# Side-chain swaps in a minibinder against TtuA

The target was the HTH-type transcriptional regulator TtuA, from the Agrobacterium tumefaciens complex.

Target sequence: MEMDAFTLDQFRIFIAVVEAGSFSAAARRLNRAKSAVTYAVQKLEDQVGTNLFDRSAYRPTLSEAGHILLPKAQRVLDDVARSAKLLGIEPGSFAILRPLDGHAP

Starting binder sequence: MNEEEEFIIRLIIIAIIYAKLRDIVEEIMEETPDPLVRLRAKRLLKIFDEFIDIYISFVKYKIKKEEEEN

Modelled complex:
Amino acid sequence: MEMDAFTLDQFRIFIAVVEAGSFSAAARRLNRAKSAVTYAVQKLEDQVGTNLFDRSAYRPTLSEAGHILLPKAQRVLDDVARSAKLLGIEPGSFAILRPLDGHAP
Amino acid sequence: MNEEEEFIIRLIIIAIIYAKLRDIVEEIMEETPDPLVRLRAKRLLKIFDEFIDIYISFVKYKIKKEEEEN
């Protein structure tokens, strides 16, 4: 079993799905493939051991676990963005940050 | 140990790792003579605390769900 940690990219994608109201709309908003969006959310759900969205309706809605995560993920991203702004780094630069990929040996 | 207990322990271990890293950053903040390093350490401590809170929140959530099922 791998020990995975939350990533900022996963939080950003999760919040984008909440704000856009669908995975497809979030993917368009982020200029990312829909599969990357669904994968990031699935990784988060695997890490917390429960679904963050209820997918039984046309549009996904937050689950109880999703309601727990949302304000905390927002707080992390806000604090990271505030720190980047003090350094003169555009907040959008964090959109280039991706989860660690399979390049590692 | 069952799958739910293993998962809860995994979250706790990750929270402990973050707490240990936080202690190191706190020591740097207290001992550094450089105010810029101190400011950055202080901000990093806050971010570590926020991550720890997330992991602990889900530990509590998972325990509560287990108690409701029993």
């Amino acid at each position: 079993m791998e020990m995975d940690a939350f990533t900022l990219d996963q939080f950003r994608i999760f919040i984008a799905v909440v704000e856009a109201g669908s995975f497809s709309a979030a993917a368009r908003r982020l200029n990312r493939a829909k599969s990357a969006v669904t994968y990031a959310v699935q990784k988060l759900e695997d890490q917390v051991g429960t679904n963050l969205f209820d997918r039984s309706a046309y549009r996904p809605t937050l689950s109880e676990a999703g309601h727990i995560l949302l304000p905390k993920a927002q707080r992390v991203l806000d604090d990271v963005a505030r720190s980047a702004k003090l350094l003169g780094i555009e907040p959008g630069s964090f959109a280039i940050l991706r989860p660690l990929d399979g390049h590692a040996p | 140990m069952n799958e739910e207990e293993e998962f809860i322990i995994r979250l706790i271990i990750i929270a402990i790792i973050y707490a240990k890293l936080r202690d190191i950053v706190e020591e740097i903040m207290e001992e550094t003579p450089d105010p810029l390093v101190r400011l950055r350490a202080k901000r990093l401590l806050k971010i570590f605390d926020e991550f720890i809170d997330i992991y602990i929140s889900f530990v509590k959530y998972k325990i509560k769900k287990e108690e409701e099922e029993n």

All structures and outcomes described here were computed from models of the binding interface, and none was measured.

## 1. Glu50Asp

The binder was altered by Glu50Asp, and its predicted grip on the target tightened. Glu50, on the binder's second helix, had lain against target Arg75, near the like charge of Asp79. The shorter Asp50 kept both neighbours and also touched target Val76, while binder Asp53 gained a salt bridge to Arg75. Shortening the acid may have let the charges around Arg75 settle more favorably. The swap was carried forward.

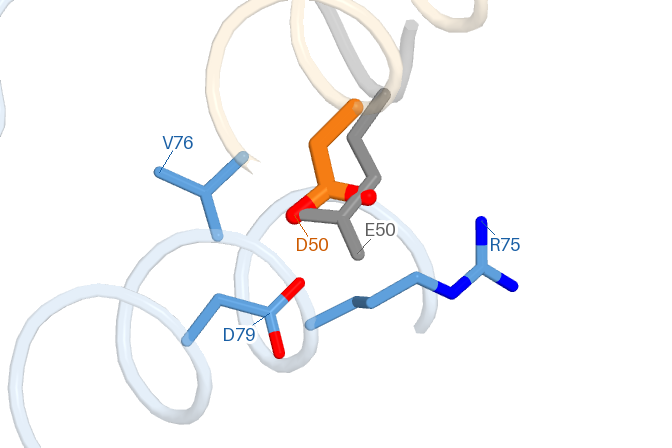
Glu50Asp beside target Arg75, Val76 and Asp79, with the old side chain in gray, the new one in orange and target residues in blue. Each close-up shows one of several predicted models, with close polar atoms joined by dashes; the text goes by what most predictions agree on, which may be fewer bonds.

## 2. Phe7Tyr/Leu11His

The computed effect of Phe7Tyr/Leu11His on binding, judged against the best design so far, was a reduction. On the first helix, Tyr7 gave up the phenylalanine's contact with target Gln47 but hydrogen-bonded to the backbone of Val48. His11 bonded to the backbone of Gln47, which the leucine had only grazed. Polar groups must shed water to form such bonds, which may explain why these brought no net gain. Both swaps were dropped.

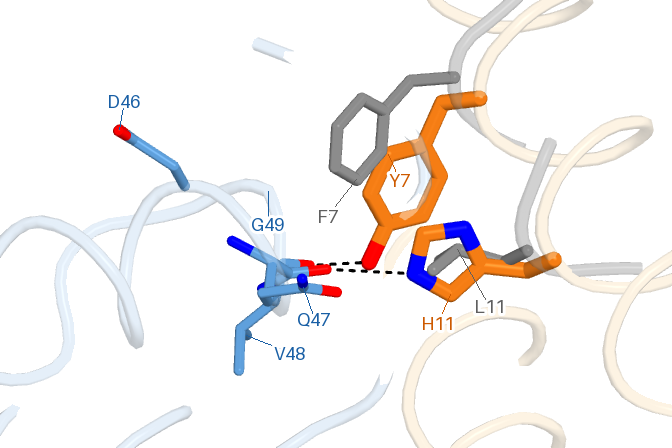
Phe7Tyr/Leu11His beside target Asp46, Gln47, Val48 and Gly49.

## 3. Leu39Met/Lys62Arg

Leu39Met/Lys62Arg probably impaired binding severely, according to the model. Binder Leu39 had rested on target Leu86, and Lys62, far along the same helix, had hydrogen-bonded to the backbone of target Gly49. Although both swaps were chemically conservative, the variant could not be placed reliably on the target. Neither could be blamed alone, and neither was kept.

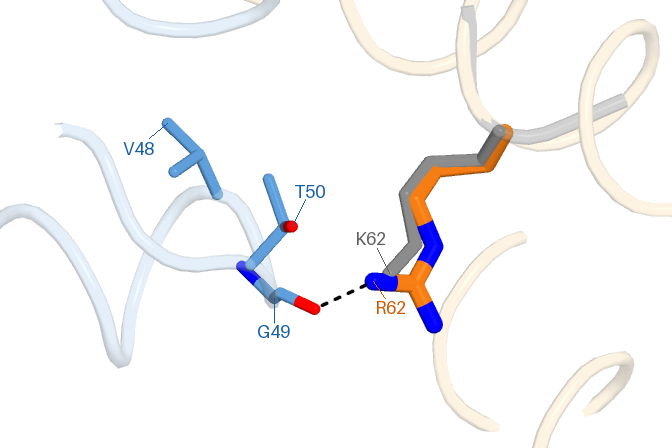
Lys62Arg with target Val48, Gly49 and Thr50.

## 4. Leu44Gly

Leu44Gly loosened the binder's predicted grip. Neither residue touched the target consistently, so the contacts did not explain the loss. Glycine favors helices poorly and leaves a gap where a leucine has packed, so it may have unsettled the second helix, which carried most of the interface. Leu44 stayed.

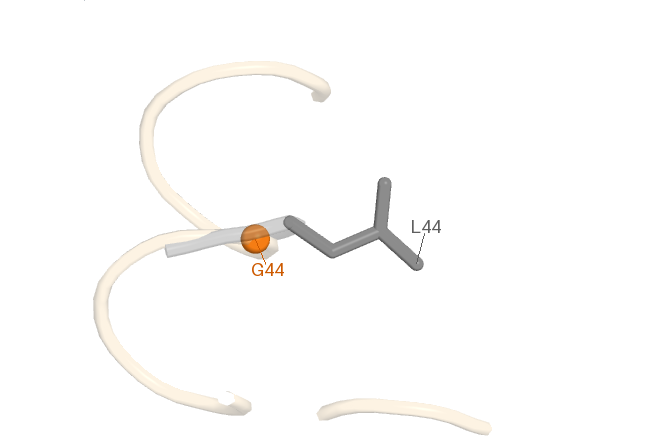
Leu44Gly, with no target residue near enough to be drawn.

## 5. Arg10Tyr/Leu39Tyr/Phe58Met

The effect of Arg10Tyr/Leu39Tyr/Phe58Met on modelled binding was a large reduction. Binder Arg10 had touched target Met1, and Leu39 had touched Leu86. Binder Phe58 had covered a hydrophobic patch formed by target Val48, Ala65, Ile68 and Leu69. No dependable arrangement emerged for the variant, which was discarded. A flexible methionine might have filled that patch less well than a ring, but its effect was not isolated.

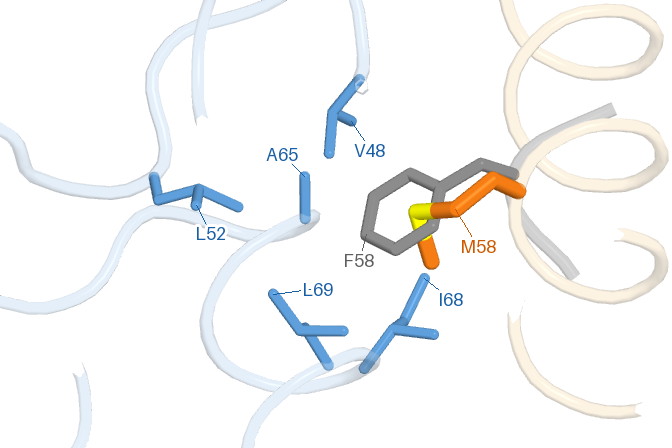
Phe58Met among target Val48, Leu52, Ala65, Ile68 and Leu69.

## 6. Arg10Asn/Phe51Tyr/Phe58Lys

Arg10Asn/Phe51Tyr/Phe58Lys was predicted to impair binding severely. Besides shortening the binder residue beside target Met1, it added a hydroxyl to Phe51, which had nestled among target Phe6, Phe11 and Val76, and put a charge in place of Phe58. The model could not settle on a bound position. Burying polar groups against these hydrophobic surfaces was a plausible cause, and the variant was set aside.

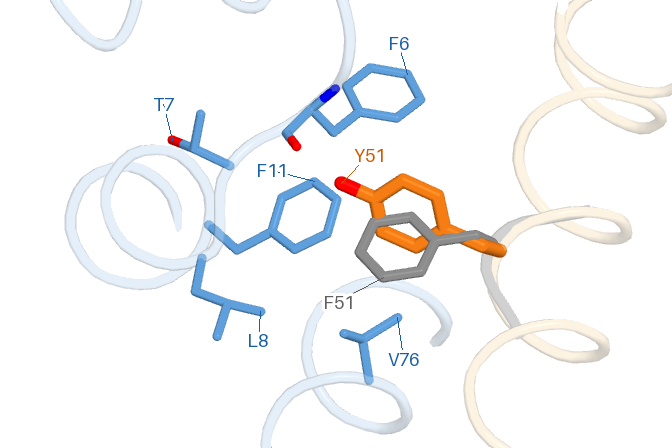
Phe51Tyr, with the variant laid onto the earlier design's pose, beside target Phe6, Thr7, Leu8, Phe11 and Val76.

## 7. Phe7Tyr/Ile17Lys/Tyr61Phe

The binder was altered by Phe7Tyr/Ile17Lys/Tyr61Phe, and its computed grip tightened greatly. Tyr7 lay on target Val48 and Gly49, and Lys17 lost the isoleucine's faint contact with target Met3. Phe61 held the tyrosine's place on target Glu64, Ala65 and Ile68 but no longer reached Thr50. Nearby, binder Lys62 gained a hydrogen bond to the backbone of target Val48.

These modest changes did not single out a cause. The presence of Tyr7 did suggest that His11 had been the liability in variant 2. All three swaps were carried forward.

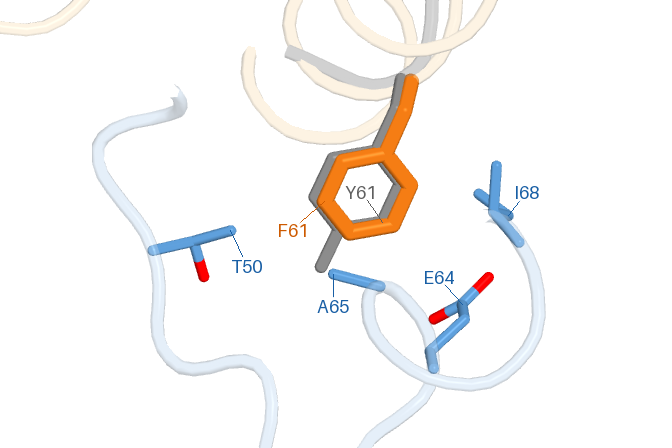
Tyr61Phe beside target Thr50, Glu64, Ala65 and Ile68.

## 8. Ile47Leu/Asp50Lys/Tyr55Asp

Against the best design so far, Ile47Leu/Asp50Lys/Tyr55Asp caused a large reduction in predicted binding. Binder Ile47 had sat on target Asp79 and Val80, and Asp50 by now formed a salt bridge with target Arg75. Binder Tyr55 had both leaned on target Phe6 and hydrogen-bonded to its backbone. The variant had no trustworthy bound structure and was rejected. Placing a positive charge beside Arg75 and removing the ring from beside Phe6 could each have contributed.

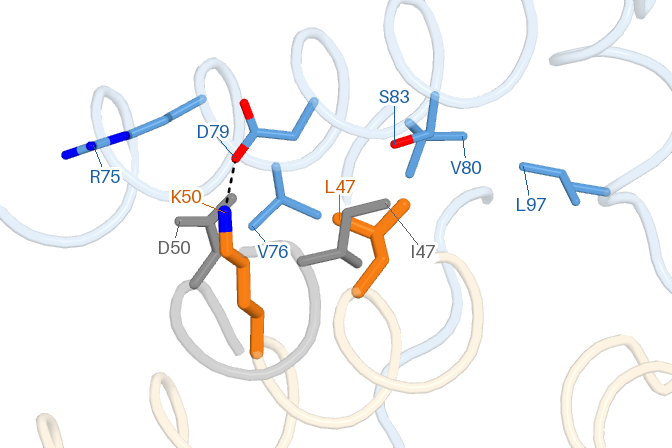
Ile47Leu/Asp50Lys with target Arg75, Val76, Asp79, Val80, Ser83 and Leu97.

## 9. Phe61Tyr

Phe61Tyr probably made no real difference to modelled binding. The restored tyrosine met target Glu64, Ala65 and Ile68 just as the phenylalanine had, so the site appeared indifferent to the hydroxyl. This reversal implied that the gain in variant 7 owed more to Tyr7, Lys17 or their combination. Phe61 was retained.

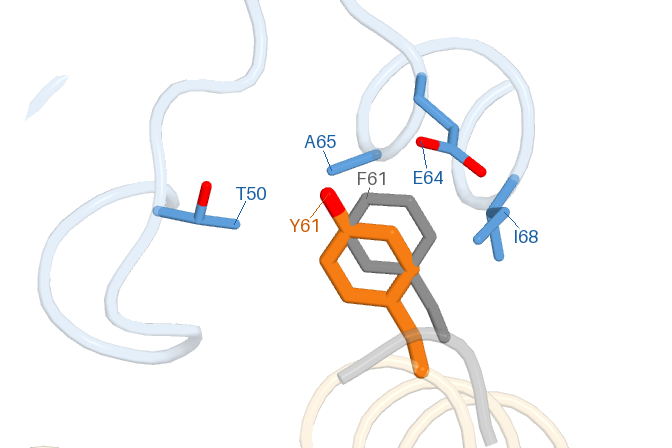
Phe61Tyr beside target Thr50, Glu64, Ala65 and Ile68.

## 10. Tyr7Asp/Ile54Leu

With Tyr7Asp/Ile54Leu, the binder's predicted hold loosened. Asp7 only brushed target Val48 and Gly49, which the tyrosine had covered, although binder Arg10 gained a hydrogen bond to the backbone of target Gln47. Leu54 kept the isoleucine's partners, target Phe6, Phe11, Leu69 and Lys72. The lost ring was the more visible explanation, but a poorer fit of the differently branched leucine remained possible. The pair was not adopted.

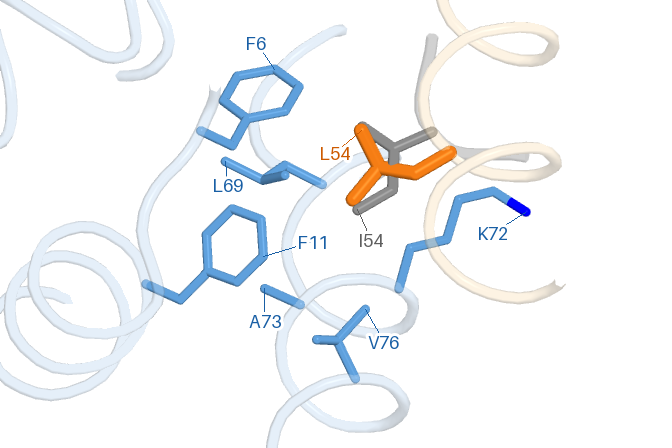
Ile54Leu among target Phe6, Phe11, Leu69, Lys72, Ala73 and Val76.

## 11. Tyr18Leu/Leu39Val

The computed effect of Tyr18Leu/Leu39Val was a reduction in binding. Binder Tyr18 had reached target Leu100, and Leu39 had reached target Leu86. Neither smaller replacement kept a lasting contact. Binder Arg43 moved onto Leu86, but this apparently did not make up for the lost hydrophobic packing. The design stayed unchanged.

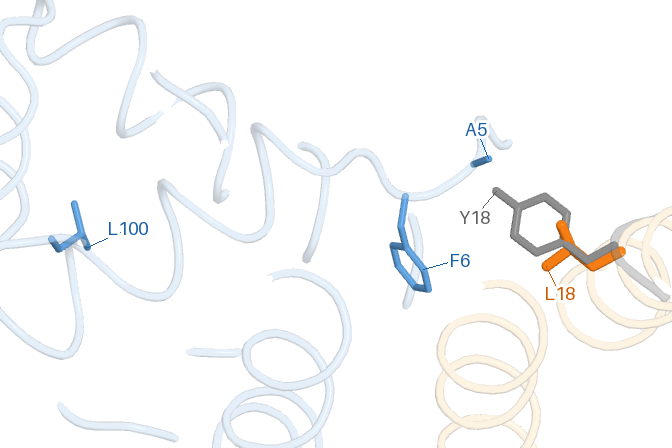
Tyr18Leu near target Ala5, Phe6 and Leu100.

## 12. Phe48Tyr

Phe48Tyr probably improved binding, as modelled. Binder Phe48 had made no regular contact with the target, and Tyr48 only grazed Leu97 in a target loop. The clearer changes lay earlier in the second helix, where binder Arg43 packed against and hydrogen-bonded to target Ser83, and Leu39 shifted from target Leu86 to Leu87. The benefit may therefore have come indirectly, through a small reseating of the helix. Tyr48 was carried forward.

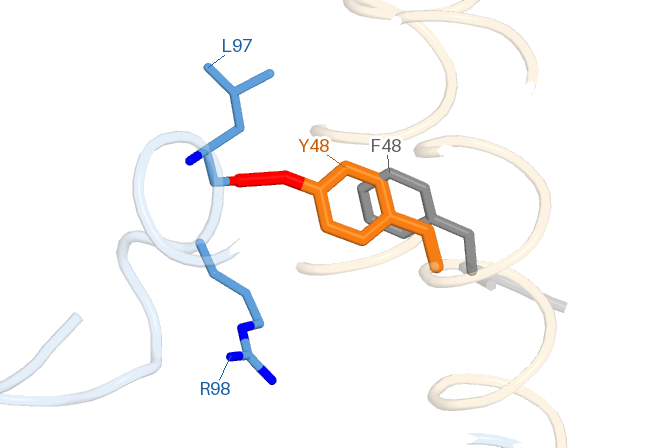
Phe48Tyr beside target Leu97 and Arg98.

## 13. Glu4Tyr/Tyr18Arg/Leu39Phe

The binder was altered by Glu4Tyr/Tyr18Arg/Leu39Phe, and its predicted grip loosened greatly. Tyr4 lost the glutamate's marginal contact with target Gly49, and binder Lys62 lost its bond to the backbone of target Val48. Yet Arg18, replacing a tyrosine that had no steady partner in this model, touched target Pro99 and bonded to the backbone of Leu97. Phe39 spread across target Leu86 as well as Leu87. The contacts did not readily account for so large a loss, and the swaps were discarded.

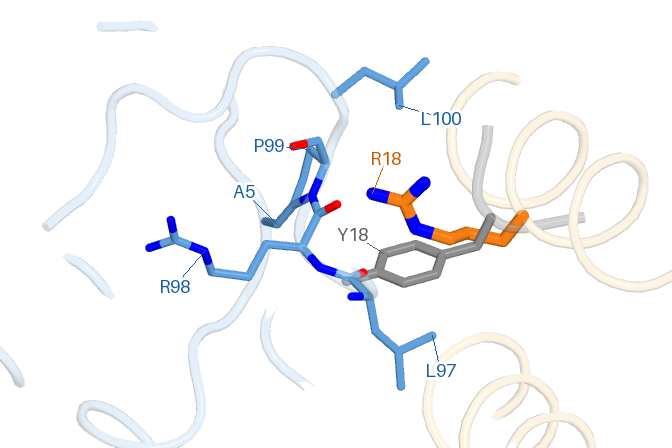
Tyr18Arg with target Ala5, Leu97, Arg98, Pro99 and Leu100.

## 14. Tyr48Leu

The effect of Tyr48Leu on predicted binding, judged against the best design so far, was neutral. Leucine skimmed target Leu97 as tyrosine had, while binder Leu21 and Leu44 picked up contacts with target Ile96. The advantage over phenylalanine thus seemed to require neither a hydroxyl nor a ring, although the new packing may have compensated for their loss. Tyr48 remained.

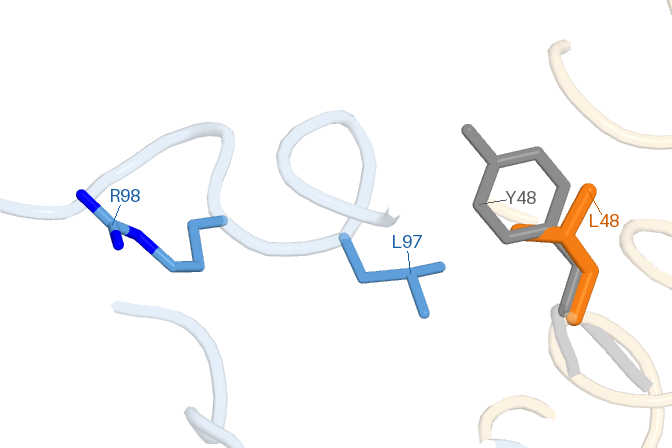
Tyr48Leu beside target Leu97 and Arg98.

## 15. Leu21Tyr/Val25Asp

Leu21Tyr/Val25Asp was predicted to improve binding. Binder Leu21 had lightly touched target Leu97 and Pro99, and Tyr21 kept only the light contact with Pro99. Position 25 stayed clear of the target with either residue. The interface offered no direct explanation, and the swaps may have acted through the binder's own structure or surface charge. They were carried forward together.

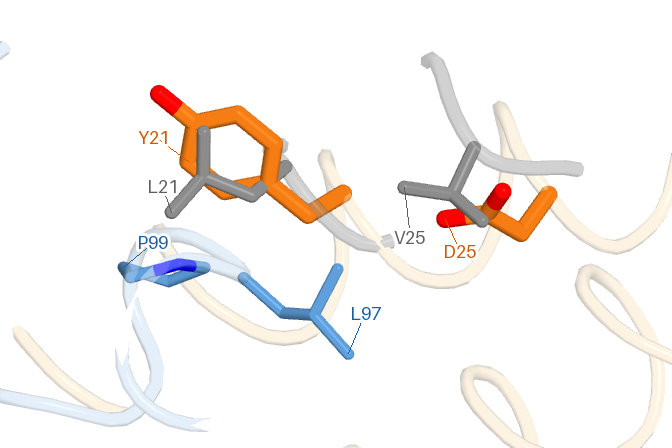
Leu21Tyr/Val25Asp near target Leu97 and Pro99.

## 16. Leu36Tyr

Leu36Tyr left the binder's computed grip much as it was. The leucine had scarcely reached target Leu87, whereas the tyrosine packed against it and hydrogen-bonded to its backbone. At this exposed edge of the interface, the new interactions may only have repaid the cost of displacing water. Leu36 was kept.

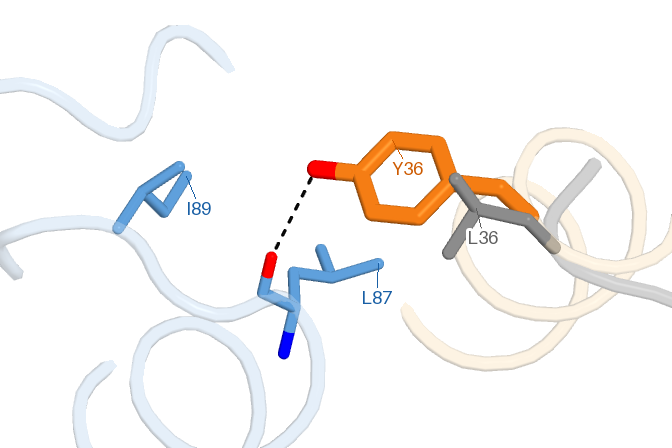
Leu36Tyr beside target Leu87 and Ile89.

## 17. Arg10Asn

The modelled effect of Arg10Asn on binding was neutral. Binder Arg10 had lain against target Met1 and Met3, and the shorter asparagine kept only Met3. Contact with the very tip of the target chain evidently counted for little. This also pointed toward the swaps at binder positions 51 and 58 as the cause of the loss in variant 6. Arg10 stayed.

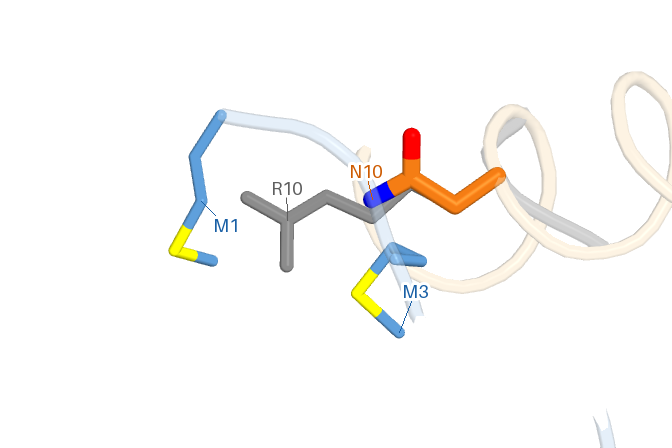
Arg10Asn beside target Met1 and Met3.

## 18. Arg10Asn/Arg40Leu/Ile54Val

Arg10Asn/Arg40Leu/Ile54Val probably impaired binding, according to the model. Asn10 again lost target Met1. Leu40 kept the arginine's contact with target Leu87 and added Phe94 and Leu97, while the smaller Val54 no longer reached target Leu69. Since Asn10 had been neutral alone, the loss presumably arose at binder position 40, position 54 or both. The variant was dropped.

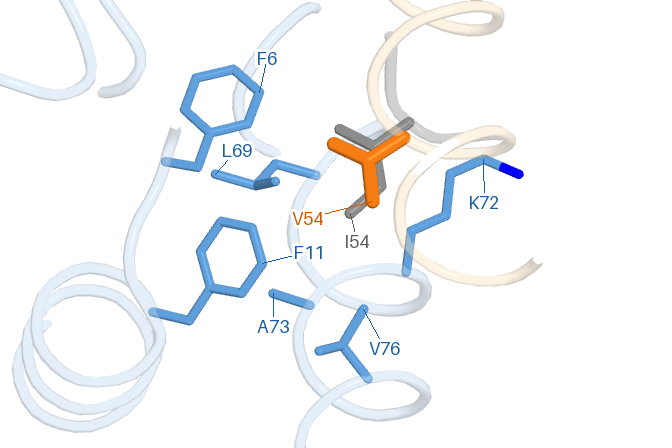
Ile54Val among target Phe6, Phe11, Leu69, Lys72, Ala73 and Val76.

## 19. Arg40Leu

The binder was altered by Arg40Leu alone, and its predicted grip loosened greatly. Leu40 still touched target Leu87, but its neighbours suffered. Binder Leu39 lost Leu87, Arg43 lost its hydrogen bond to target Ser83, and Ile47 lost target Phe94. Arginine may have helped to seat this end of the helix, and it was retained. Because the loss exceeded that of variant 18, the swaps were apparently not additive, and Val54 could not be judged harmful in itself.

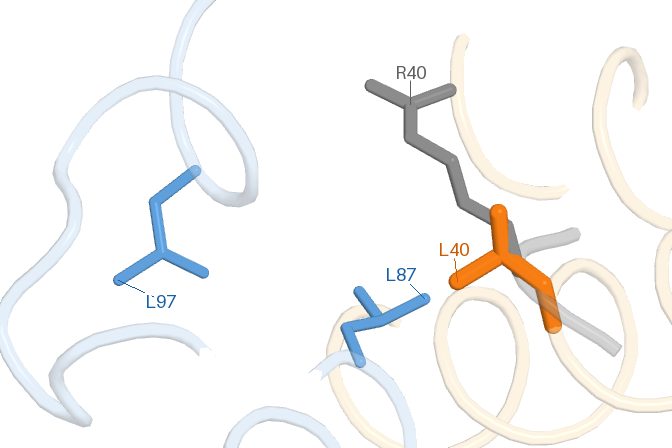
Arg40Leu beside target Leu87 and Leu97.

## The resulting design

The best design overall was variant 15, which carried Phe7Tyr/Ile17Lys/Leu21Tyr/Val25Asp/Phe48Tyr/Glu50Asp/Tyr61Phe. Its interface was modelled with confidence, and its predicted binding was far better than that of the starting binder.

Final binder sequence: MNEEEEYIIRLIIIAIKYAKYRDIDEEIMEETPDPLVRLRAKRLLKIYDDFIDIYISFVKFKIKKEEEEN

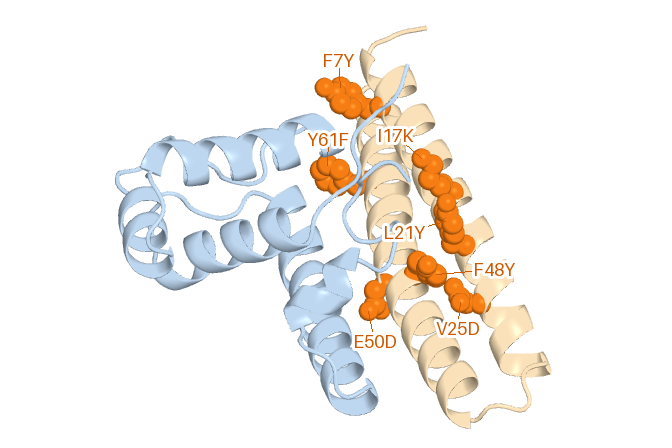
The whole final complex, with the target in pale blue, the binder in pale orange and the side chains that differ from the start as orange spheres.

## What the target wanted from a binder

The predictions favored a helix with a hydrophobic stripe. Binder Ile47, Phe51, Ile54 and Phe58 covered a target surface running from Val80 and Val76, past Phe6 and Phe11, to Leu69, Ile68 and Val48. Binder Tyr55 added a ring and a backbone hydrogen bond at target Phe6, and either phenylalanine or tyrosine served at position 61. On the first helix, the best design held a tyrosine at position 7, over target Val48 and Gly49.

Polar residues bordered the stripe. Aspartate was preferred to glutamate at binder position 50, where it joined Asp53 in pairing with target Arg75. Binder Asp53 and Ser57 engaged target Lys72, Lys62 bonded to the target backbone at Val48 and Gly49, and Lys65 paired with target Glu64. At the other end, the models favored Arg40 beside target Leu87, with Arg43 bonded to Ser83. Leu39 was never replaced with benefit, although it was only changed alongside other residues. Tyrosine or leucine suited binder position 48, and positions 10 and 36 tolerated the single swaps tried.

The clearest things to avoid were leucine at binder position 40 and glycine at position 44. Variants that put polar or charged groups into the hydrophobic stripe also fared very poorly, though always with several swaps at once. Extra hydrogen bonds at the rim did not reliably improve predicted binding, whereas some favored swaps hardly touched the target at all.